The target is a putative mRNA interferase YoeB from Gammaproteobacteria, a small protein of the kind that acts as the toxin in a bacterial toxin-antitoxin pair. The surface we care about poses a mixed chemical problem. Two helices present greasy and aromatic side chains, among them Trp11, Tyr14, Val15, Ile32 and Leu36, but charged groups sit among them: Glu18 is acidic, while Lys33 and Arg37 are basic. Alongside runs a strand, Ser3 to Phe6, whose backbone can form hydrogen bonds. A binder therefore has to cover oily surface, answer charges of both signs and come close to a strand, all at once.

Our binder is a nanobody, a single antibody domain that makes most of its contacts through three loops, CDR1, CDR2 and CDR3. We number each chain sequentially, not by an antibody scheme. Poses and outcomes alike come from a structure prediction model; nothing here has been checked at the bench.

The target sequence is: MRSISFINDSWHDYVTLEATDKKRHKKLNGIIKEMLRSDEPSQGTGQPEALKHEYSGCYSRHLSKKERLIYRFDDECIYIVSISGHYGDH

The starting nanobody, our first working design, is: QVQLQESGGGLVQPGGSLRLSCAASGSISSYFAIGWYRQAPGKQREPVAISFSGGSPQYAEPVKGRFTISRDNAQNKVYLQMNSLKPEDTAVYYCWLMVDLDTPVSWGQGTQVTVSS

Predicted starting complex, target first:
């Protein structure tokens, strides 16, 4: 089972989300739990998509119609890069 | 449902130190995240420090190098060591615990820290 790391001050956004939108925070927790249990975090809930350009090597998943989770991973860790607004292909 | 109670706040001069303590009513040997927030008068609550299970502690930029989060699993306590205190550190400090990804976050009642000459 992988560990989790919040980078780019995303931990701030994670904790802020709990205070401002508990429903969204719970959904995000469900996705994180799924990723930690999975052998392949590039697949799963929220329509995971490989990103390009400045986010090459990262993936996105939907939190809502407007919000995306951006993350990357290796064999040992899942890295939460951003919990923010809309992203298309870059 | 874990209860949290902070202590160790008080009045201290600039440059001084304080150690905040947060007592948990249940075990904290297994947790997802544990941390500290603060709220200055008229401002929004802001994160100070957090420790995710299995990870290194992370700190808000204004407190890096001055504050250290730690815990004692045997006593179910979380600490915030605050060194080189500044007037802008004046706030109510809150302990925060997330036992797992399925349980709502637990908050403490807060402890006042005042840094003034």
């Amino acid at each position: 089972m992988r560990s989790i790391s919040f980078i780019n001050d995303s931990w701030h956004d994670y904790v802020t989300l709990e205070a401002t939108d508990k429903k969204r925070h719970k959904k995000l927790n469900g996705i994180i739990k799924e990723m930690l249990r999975s052998d392949e975090p590039s697949q799963g809930t929220g329509q995971p998509e490989a990103l390009k350009h400045e986010y090459s090597g990262c993936y996105s998943r939907h939190l809502s119609k407007k919000e995306r989770l951006i993350y990357r991973f290796d064999d040992e860790c899942i890295y939460i890069v951003s919990i923010s607004g809309h992203y298309g292909d870059h | 449902q874990v209860q949290l109670q902070e202590s160790g706040g008080g009045l201290v001069q600039p440059g001084g130190s304080l150690r905040l303590s947060c007592a948990a009513s249940g075990s904290i040997s297994s947790y997802f995240a544990i941390g500290w927030y603060r709220q200055a008068p008229g401002k929004q609550r802001e994160p100070v420090a957090i420790s995710f299970s299995g990870g290194s502690p992370q700190y808000a930029e204004p407190v890096k190098g001055r504050f250290t989060i730690s815990r004692d699993n045997a006593q179910n306590k979380v600490y915030l060591q605050m060194n080189s205190l500044k007037p802008e550190d004046t706030a109510v400090y809150y302990c925060w615990l997330m036992v797992d990804l399925d349980t709502p976050v637990s908050w403490g009642q807060g402890t006042q820290v005042t840094v003034s000459s």

In the starting model, the binder's Phe52 and Ile50 in CDR2 lie against the target's Trp11, and CDR3 reaches across the helices. We change one residue at a time, and before each result it is worth pausing to guess.

The first mutant carries Trp96Met, in CDR3. For it, we'd expect binding to be on par with the working design's, so the working design stays as it is. Trp96 packs against the target's Val15; Met96 has no lasting contact, and the whole pose shifts. The binder's Phe32 and Phe52 pick up the target's Leu36 and Ile4, while Tyr37 and Pro47 let go of Val15 and Trp11. We may infer that the aromatic contact at 96 is worth little here.

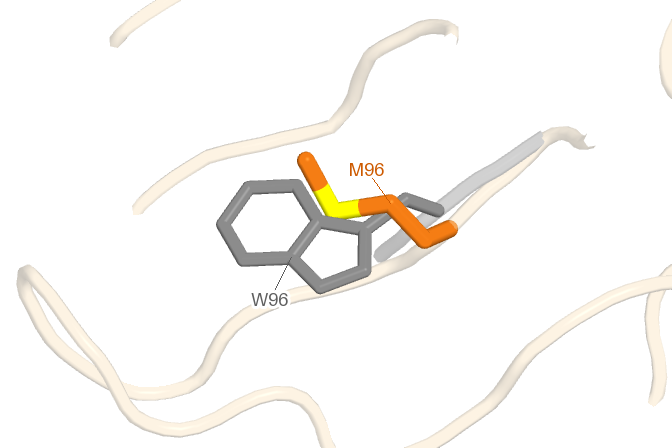
Close-up of Trp96Met, with the old side chain gray and the new one orange, the old binder laid onto the new pose; target residues would be blue, but none is close enough to be drawn. The close-ups each come from a single predicted structure, whose polar contacts are dashed; the text follows the consensus of the predictions, so the two can differ.

Next comes Leu101Asn, further along CDR3. Carrying it, the binder is predicted to be impaired in binding relative to the working design, and we set it aside. Leu101 packs on the target's Asn29, Ile32 and Lys33; Asn101 keeps only Asn29. The pose shifts too, and the neighboring Asp102 loses its salt bridge with the target's Lys33. A likely reason is that a polar side chain is a poor replacement for an oily one beside Ile32.

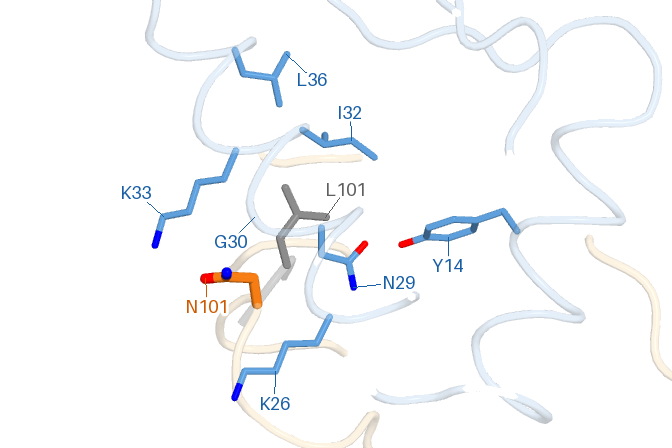
Close-up of Leu101Asn, with the target's Tyr14, Lys26, Asn29, Gly30, Ile32, Lys33 and Leu36.

The following mutant has Thr103Ser, also in CDR3. In terms of predicted binding, the substitution is neither a gain nor a loss, and the working design is unchanged. Neither Thr103 nor Ser103 has a lasting contact with the target. The two side chains are both small and both carry a hydroxyl, so a quiet result is plausible.

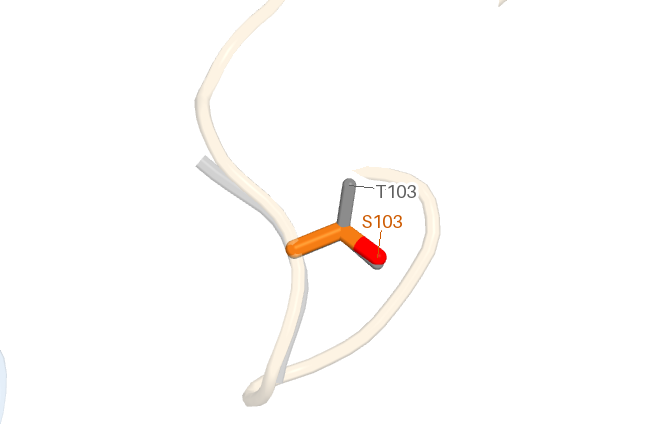
Close-up of Thr103Ser; no target residue is close enough to be drawn.

Now take Met98Arg, in the middle of CDR3. So, this mutant versus the working design: the mutant is predicted to bind tighter, and it becomes the new working design. Met98 packs on the target's Tyr14 and His25. Arg98 gives that up and forms a salt bridge with the target's Glu18, and this pairing of opposite charges probably accounts for at least part of the gain. Other contacts move as well. The binder's Phe52 now reaches the target's Ile4, and the side chain of Ser53 hydrogen-bonds to the backbone of that same Ile4, while Trp96 loses its contact with Val15.

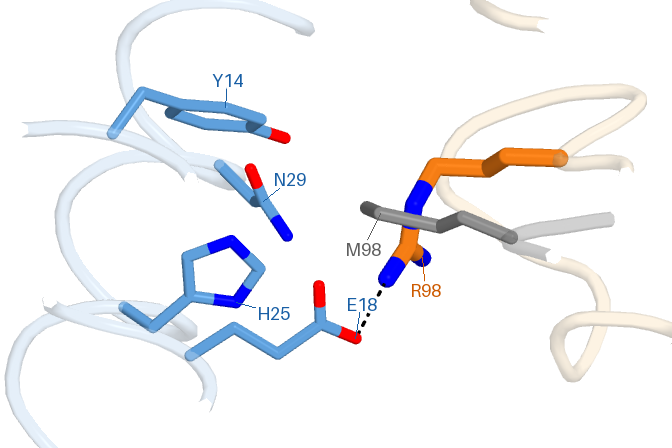
Close-up of Met98Arg, with the target's Tyr14, Glu18, His25 and Asn29.

The next mutant brings Ser56Pro, in CDR2. For it, we'd expect binding to be stronger than the working design's, so proline is carried forward. Yet neither Ser56 nor Pro56 holds any lasting contact with the target, and the contacts do not explain the gain. Proline does restrict a backbone, so a steadier loop is one possibility, but nothing here tests it.

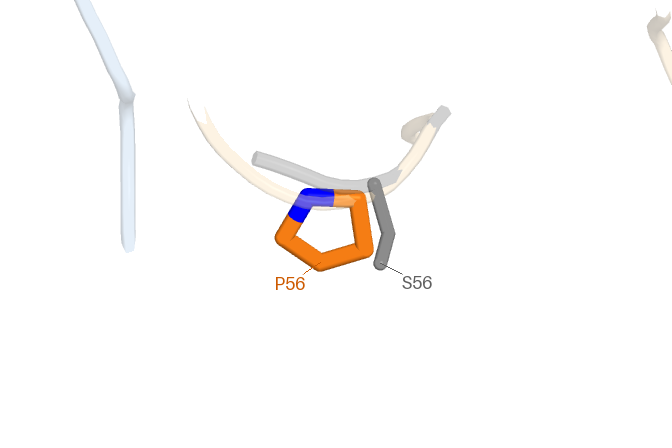
Close-up of Ser56Pro; no target residue is close enough to be drawn.

We turn to Phe52Pro, in the same loop. Carrying it, the binder is predicted to be badly impaired in binding relative to the working design, which we keep. Phe52 sits at the heart of the greasy patch, packing on the target's Ile4, Phe6, Trp11 and Tyr14. With Pro52 the model cannot place the binder reliably, so there are no new contacts worth reading. The simplest inference is that proline, smaller and without an aromatic ring, cannot cover the same surface.

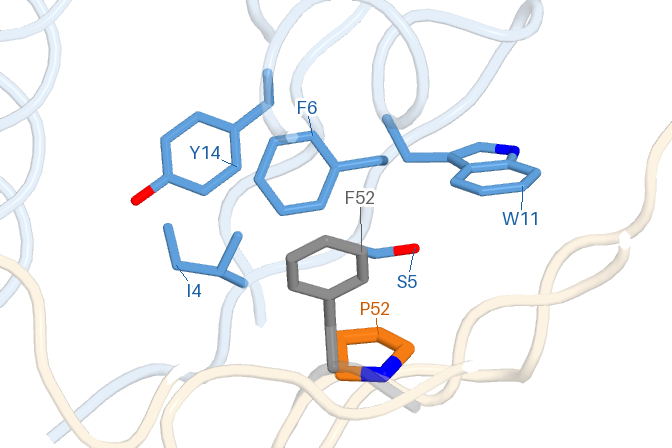
Close-up of Phe52Pro, with the target's Ile4, Ser5, Phe6, Trp11 and Tyr14.

Another CDR2 mutant carries Gly54Ser. In terms of predicted binding, it is a large step backward from the working design, and it is not kept. Gly54 and the target's Ile4 are joined by a hydrogen bond from backbone to backbone. In the mutant, the bond to the backbone of Ile4 comes from the side chain of Ser54 instead. Elsewhere, the binder's Phe32 loses the target's Ile32 and Leu36, and Pro47 loses Trp11. Glycine has no side chain, so even a small one may be more than this tight spot accepts.

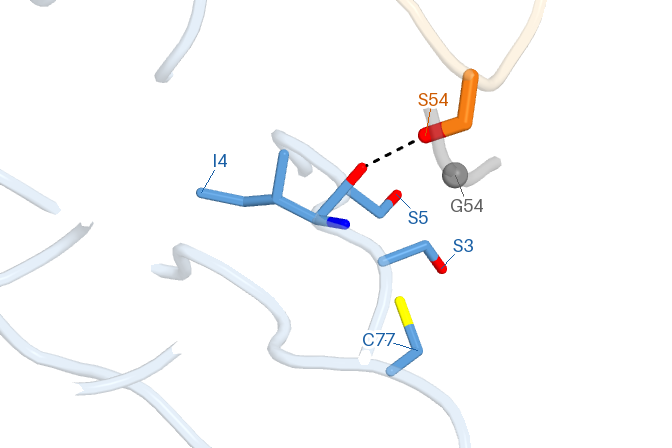
Close-up of Gly54Ser, with the target's Ser3, Ile4, Ser5 and Cys77.

Back in CDR3, we try Arg98Glu. So, the mutant versus the working design: the mutant is predicted to bind far more weakly, and arginine stays. Arg98 has its salt bridge with the target's Glu18. Glu98 hydrogen-bonds to the target's Tyr14 and Asn29 instead, and the binder's Ser53 loses its bond to the backbone of Ile4. The charge argument is the natural one: a favorable pair gives way to two acids in the same neighborhood.

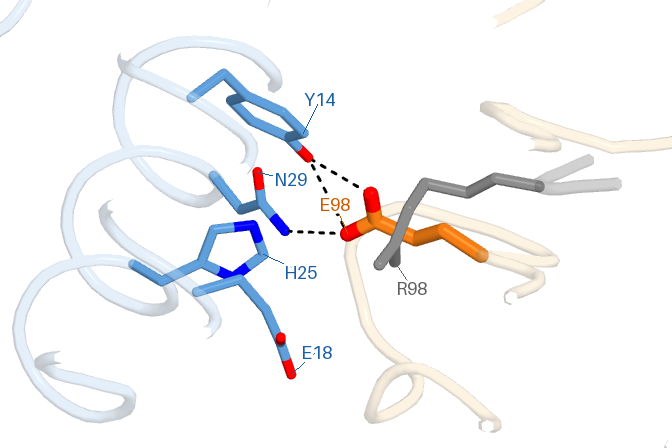
Close-up of Arg98Glu, with the target's Tyr14, Glu18, His25 and Asn29.

Position 96 in CDR3 returns with Trp96Arg. For this mutant, we'd expect binding to be stronger than the working design's, and the substitution is carried forward. Trp96 no longer has any lasting contact in the working design, so little is given up. Arg96 forms a salt bridge with the target's Glu18, the same acid that Arg98 already engages. Added charge pairing is the likely source of the gain.

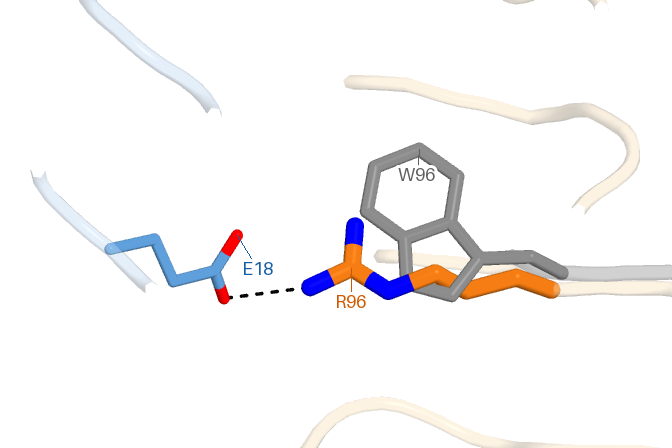
Close-up of Trp96Arg, with the target's Glu18.

Position 101 in CDR3 comes round again, this time as Leu101Gln. Carrying it, the binder is predicted to be severely impaired in binding relative to the working design, which stands. Leu101 packs on the target's Asn29, Ile32 and Lys33. For Gln101 the model settles on no dependable placement, so we cannot say which contacts survive. Glutamine is similar in size to leucine but polar, which suggests that the spot needs an oily side chain.

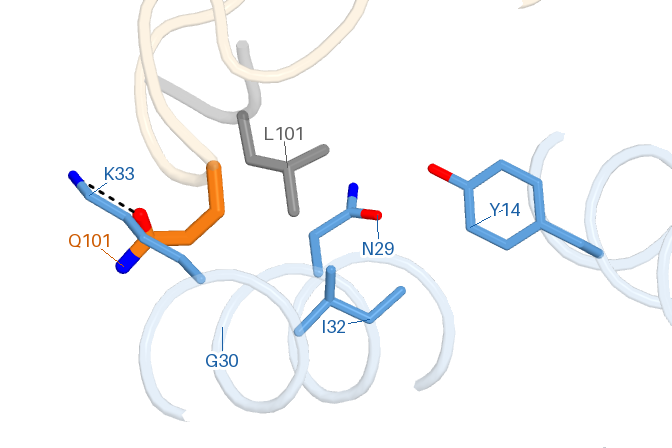
Close-up of Leu101Gln, with the target's Tyr14, Asn29, Gly30, Ile32 and Lys33.

In CDR2, the next substitution is Gly54Trp. In terms of predicted binding, it is a large step backward from the working design, and glycine remains. Gly54 still shares its backbone hydrogen bond with the target's Ile4. With Trp54 the predicted pose is too uncertain to read. Tryptophan is the bulkiest side chain of all, and crowding against the strand is a reasonable suspicion.

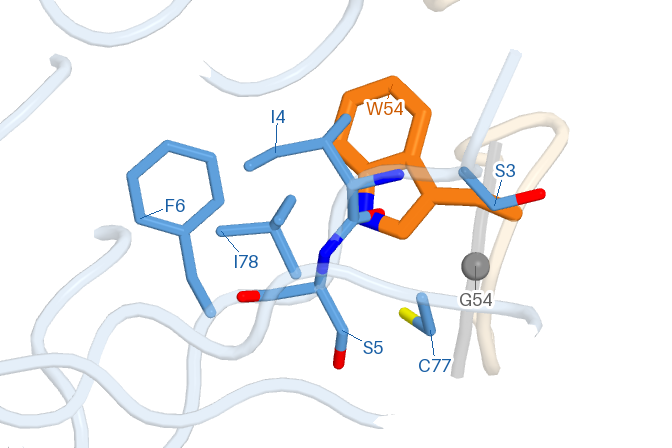
Close-up of Gly54Trp, the mutant laid onto the earlier design's pose, with the target's Ser3, Ile4, Ser5, Phe6, Cys77 and Ile78.

Consider Asp102Glu, near the end of CDR3. So, the mutant versus the working design: the two are predicted to bind about the same, and we leave aspartate in place. Asp102 forms salt bridges with the target's Lys33 and Arg37. Glu102 keeps both and also packs on Lys33. Since the negative charge is preserved, the even result makes sense.

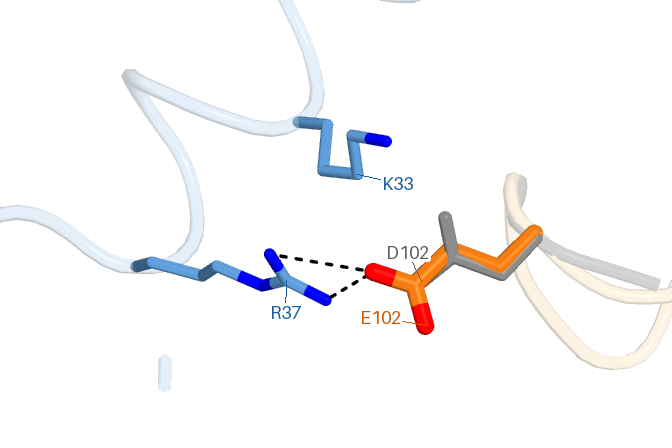
Close-up of Asp102Glu, with the target's Lys33 and Arg37.

The next mutant has Arg98Asp, in CDR3. For it, we'd expect binding to be much weaker than the working design's, so arginine is retained. Arg98 holds the target's Glu18 in a salt bridge; Asp98 has no lasting contact with the target at all. The binder's Phe32 also loses Tyr14 and Leu36, though it gains Phe6. As with glutamate at this position, an acid facing an acidic part of the target is the likely trouble.

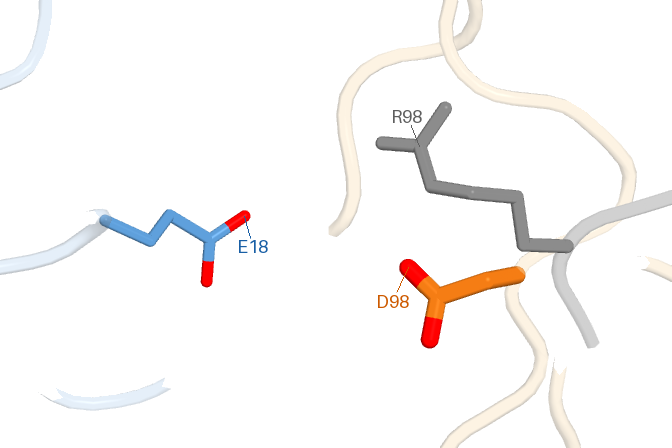
Close-up of Arg98Asp, with the target's Glu18.

Over in CDR2, we look at Ser53Arg. Carrying it, the binder is predicted to be greatly impaired in binding relative to the working design, and serine stays. The side chain of Ser53 hydrogen-bonds to the backbone of the target's Ile4. Arg53 does find partners: it packs on the target's Met1 and Leu36, its side chain bonds to the backbone of Arg2, and its own backbone bonds to that of Ile4. In exchange, Gly54 loses its backbone bond to Ile4, and Phe52 loses its packing there. Arginine is probably too large to fit without disturbing its neighbors.

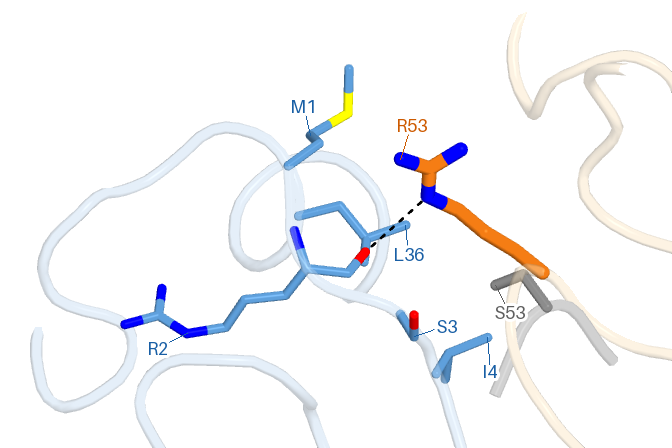
Close-up of Ser53Arg, with the target's Met1, Arg2, Ser3, Ile4 and Leu36.

Then there is Gln58Leu, at the far end of CDR2. In terms of predicted binding, it is a large step backward from the working design, and glutamine remains. Gln58 both packs on the target's Trp11 and hydrogen-bonds to it. Leu58 keeps the packing but not the bond, for leucine's side chain cannot form one. That loss is a plausible cause, although the binder's Phe32, Pro47 and Phe52 also give up contacts with Leu36, Val15 and Ile4.

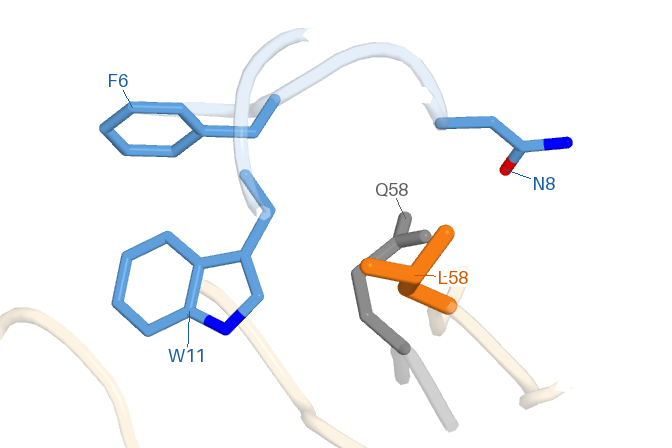
Close-up of Gln58Leu, with the target's Phe6, Asn8 and Trp11.

Leu101Asn now reappears in CDR3, in a working design that has changed since its first test. So, the mutant versus the working design: the mutant is predicted to bind far more weakly, and leucine stays. Leu101 packs on the target's Asn29, Ile32 and Lys33, whereas Asn101 has no lasting contact, and the pose shifts. The binder's Phe32 drops Ile4, Tyr14 and Leu36 for Asn29 and Lys33. Once more, a polar side chain seems unable to do an oily one's work.

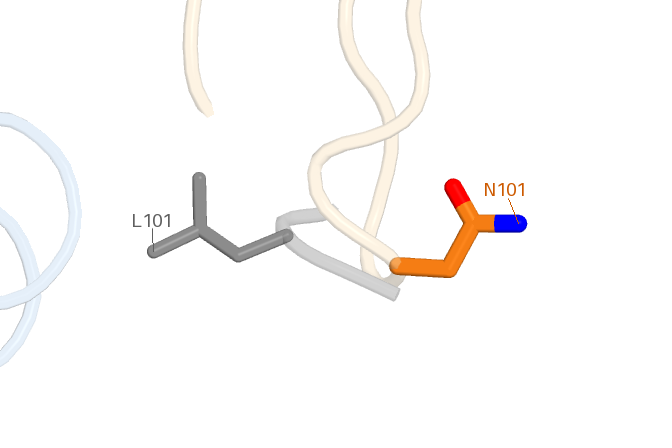
Close-up of Leu101Asn, the old binder laid onto the new pose; no target residue is close enough to be drawn.

Gly54Ser in CDR2 is likewise tested again in the newer background. For this mutant, we'd expect binding to be much weaker than the working design's, so glycine keeps its place. This time Ser54 preserves the backbone-to-backbone hydrogen bond with the target's Ile4. The binder's Pro47 loses Val15, and Phe52 loses Ile4, while Phe32 gains Phe6. These modest changes do not really explain so large a drop, though an unwelcome side chain remains a fair guess.

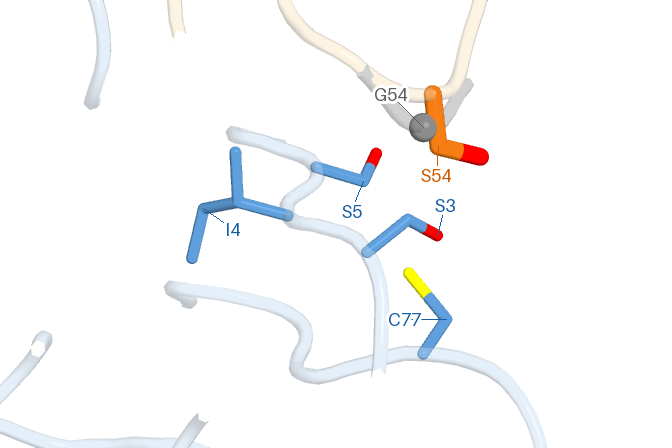
Close-up of Gly54Ser, with the target's Ser3, Ile4, Ser5 and Cys77.

The best design overall is the starting nanobody with Met98Arg, Ser56Pro and Trp96Arg, and it is predicted to bind far better than the start: QVQLQESGGGLVQPGGSLRLSCAASGSISSYFAIGWYRQAPGKQREPVAISFSGGPPQYAEPVKGRFTISRDNAQNKVYLQMNSLKPEDTAVYYCRLRVDLDTPVSWGQGTQVTVSS

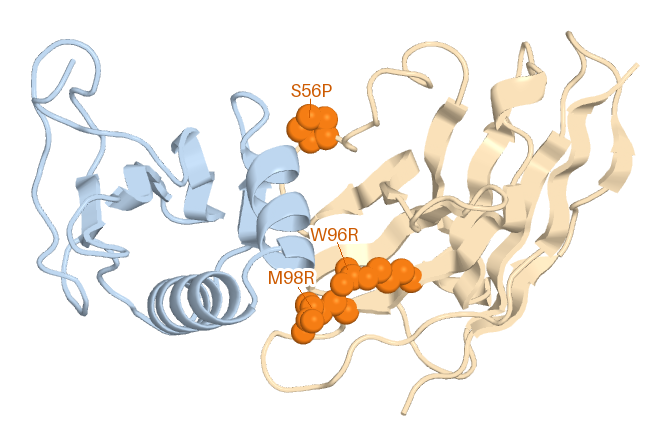
The whole final complex, with the target pale blue, the binder pale orange and the side chains that differ from the start shown as orange spheres.

What, then, does this target want from a binder? The predictions favor positive charge opposite Glu18. Arginine at 98 and at 96 each brings a predicted gain, and acids at 98 are costly. Position 96 tolerates methionine in the starting design, so it is less demanding than 98. Across the other helix, position 101 calls for an oily side chain against Asn29, Ile32 and Lys33; both polar replacements fail there. Position 102 needs a negative charge for Lys33 and Arg37, and aspartate and glutamate serve equally well.

At the greasy patch, the predictions favor keeping phenylalanine at 52, though proline is the only alternative tried. Glutamine at 58 suits Trp11 because it can pack and hydrogen-bond together. Phe32, Pro47 and Ile50 also cover this surface, but none of them is varied, so their importance is assumed from contact alone.

Along the strand, small is the rule: serine at 53 and glycine at 54 lie close to the backbone of Ile4, and every larger side chain tried at either position is costly. Proline at 56 helps for reasons the contacts do not show, and position 103 accepts threonine or serine alike. Above all, avoid acids near Glu18, polar groups at 101 and bulk beside the strand.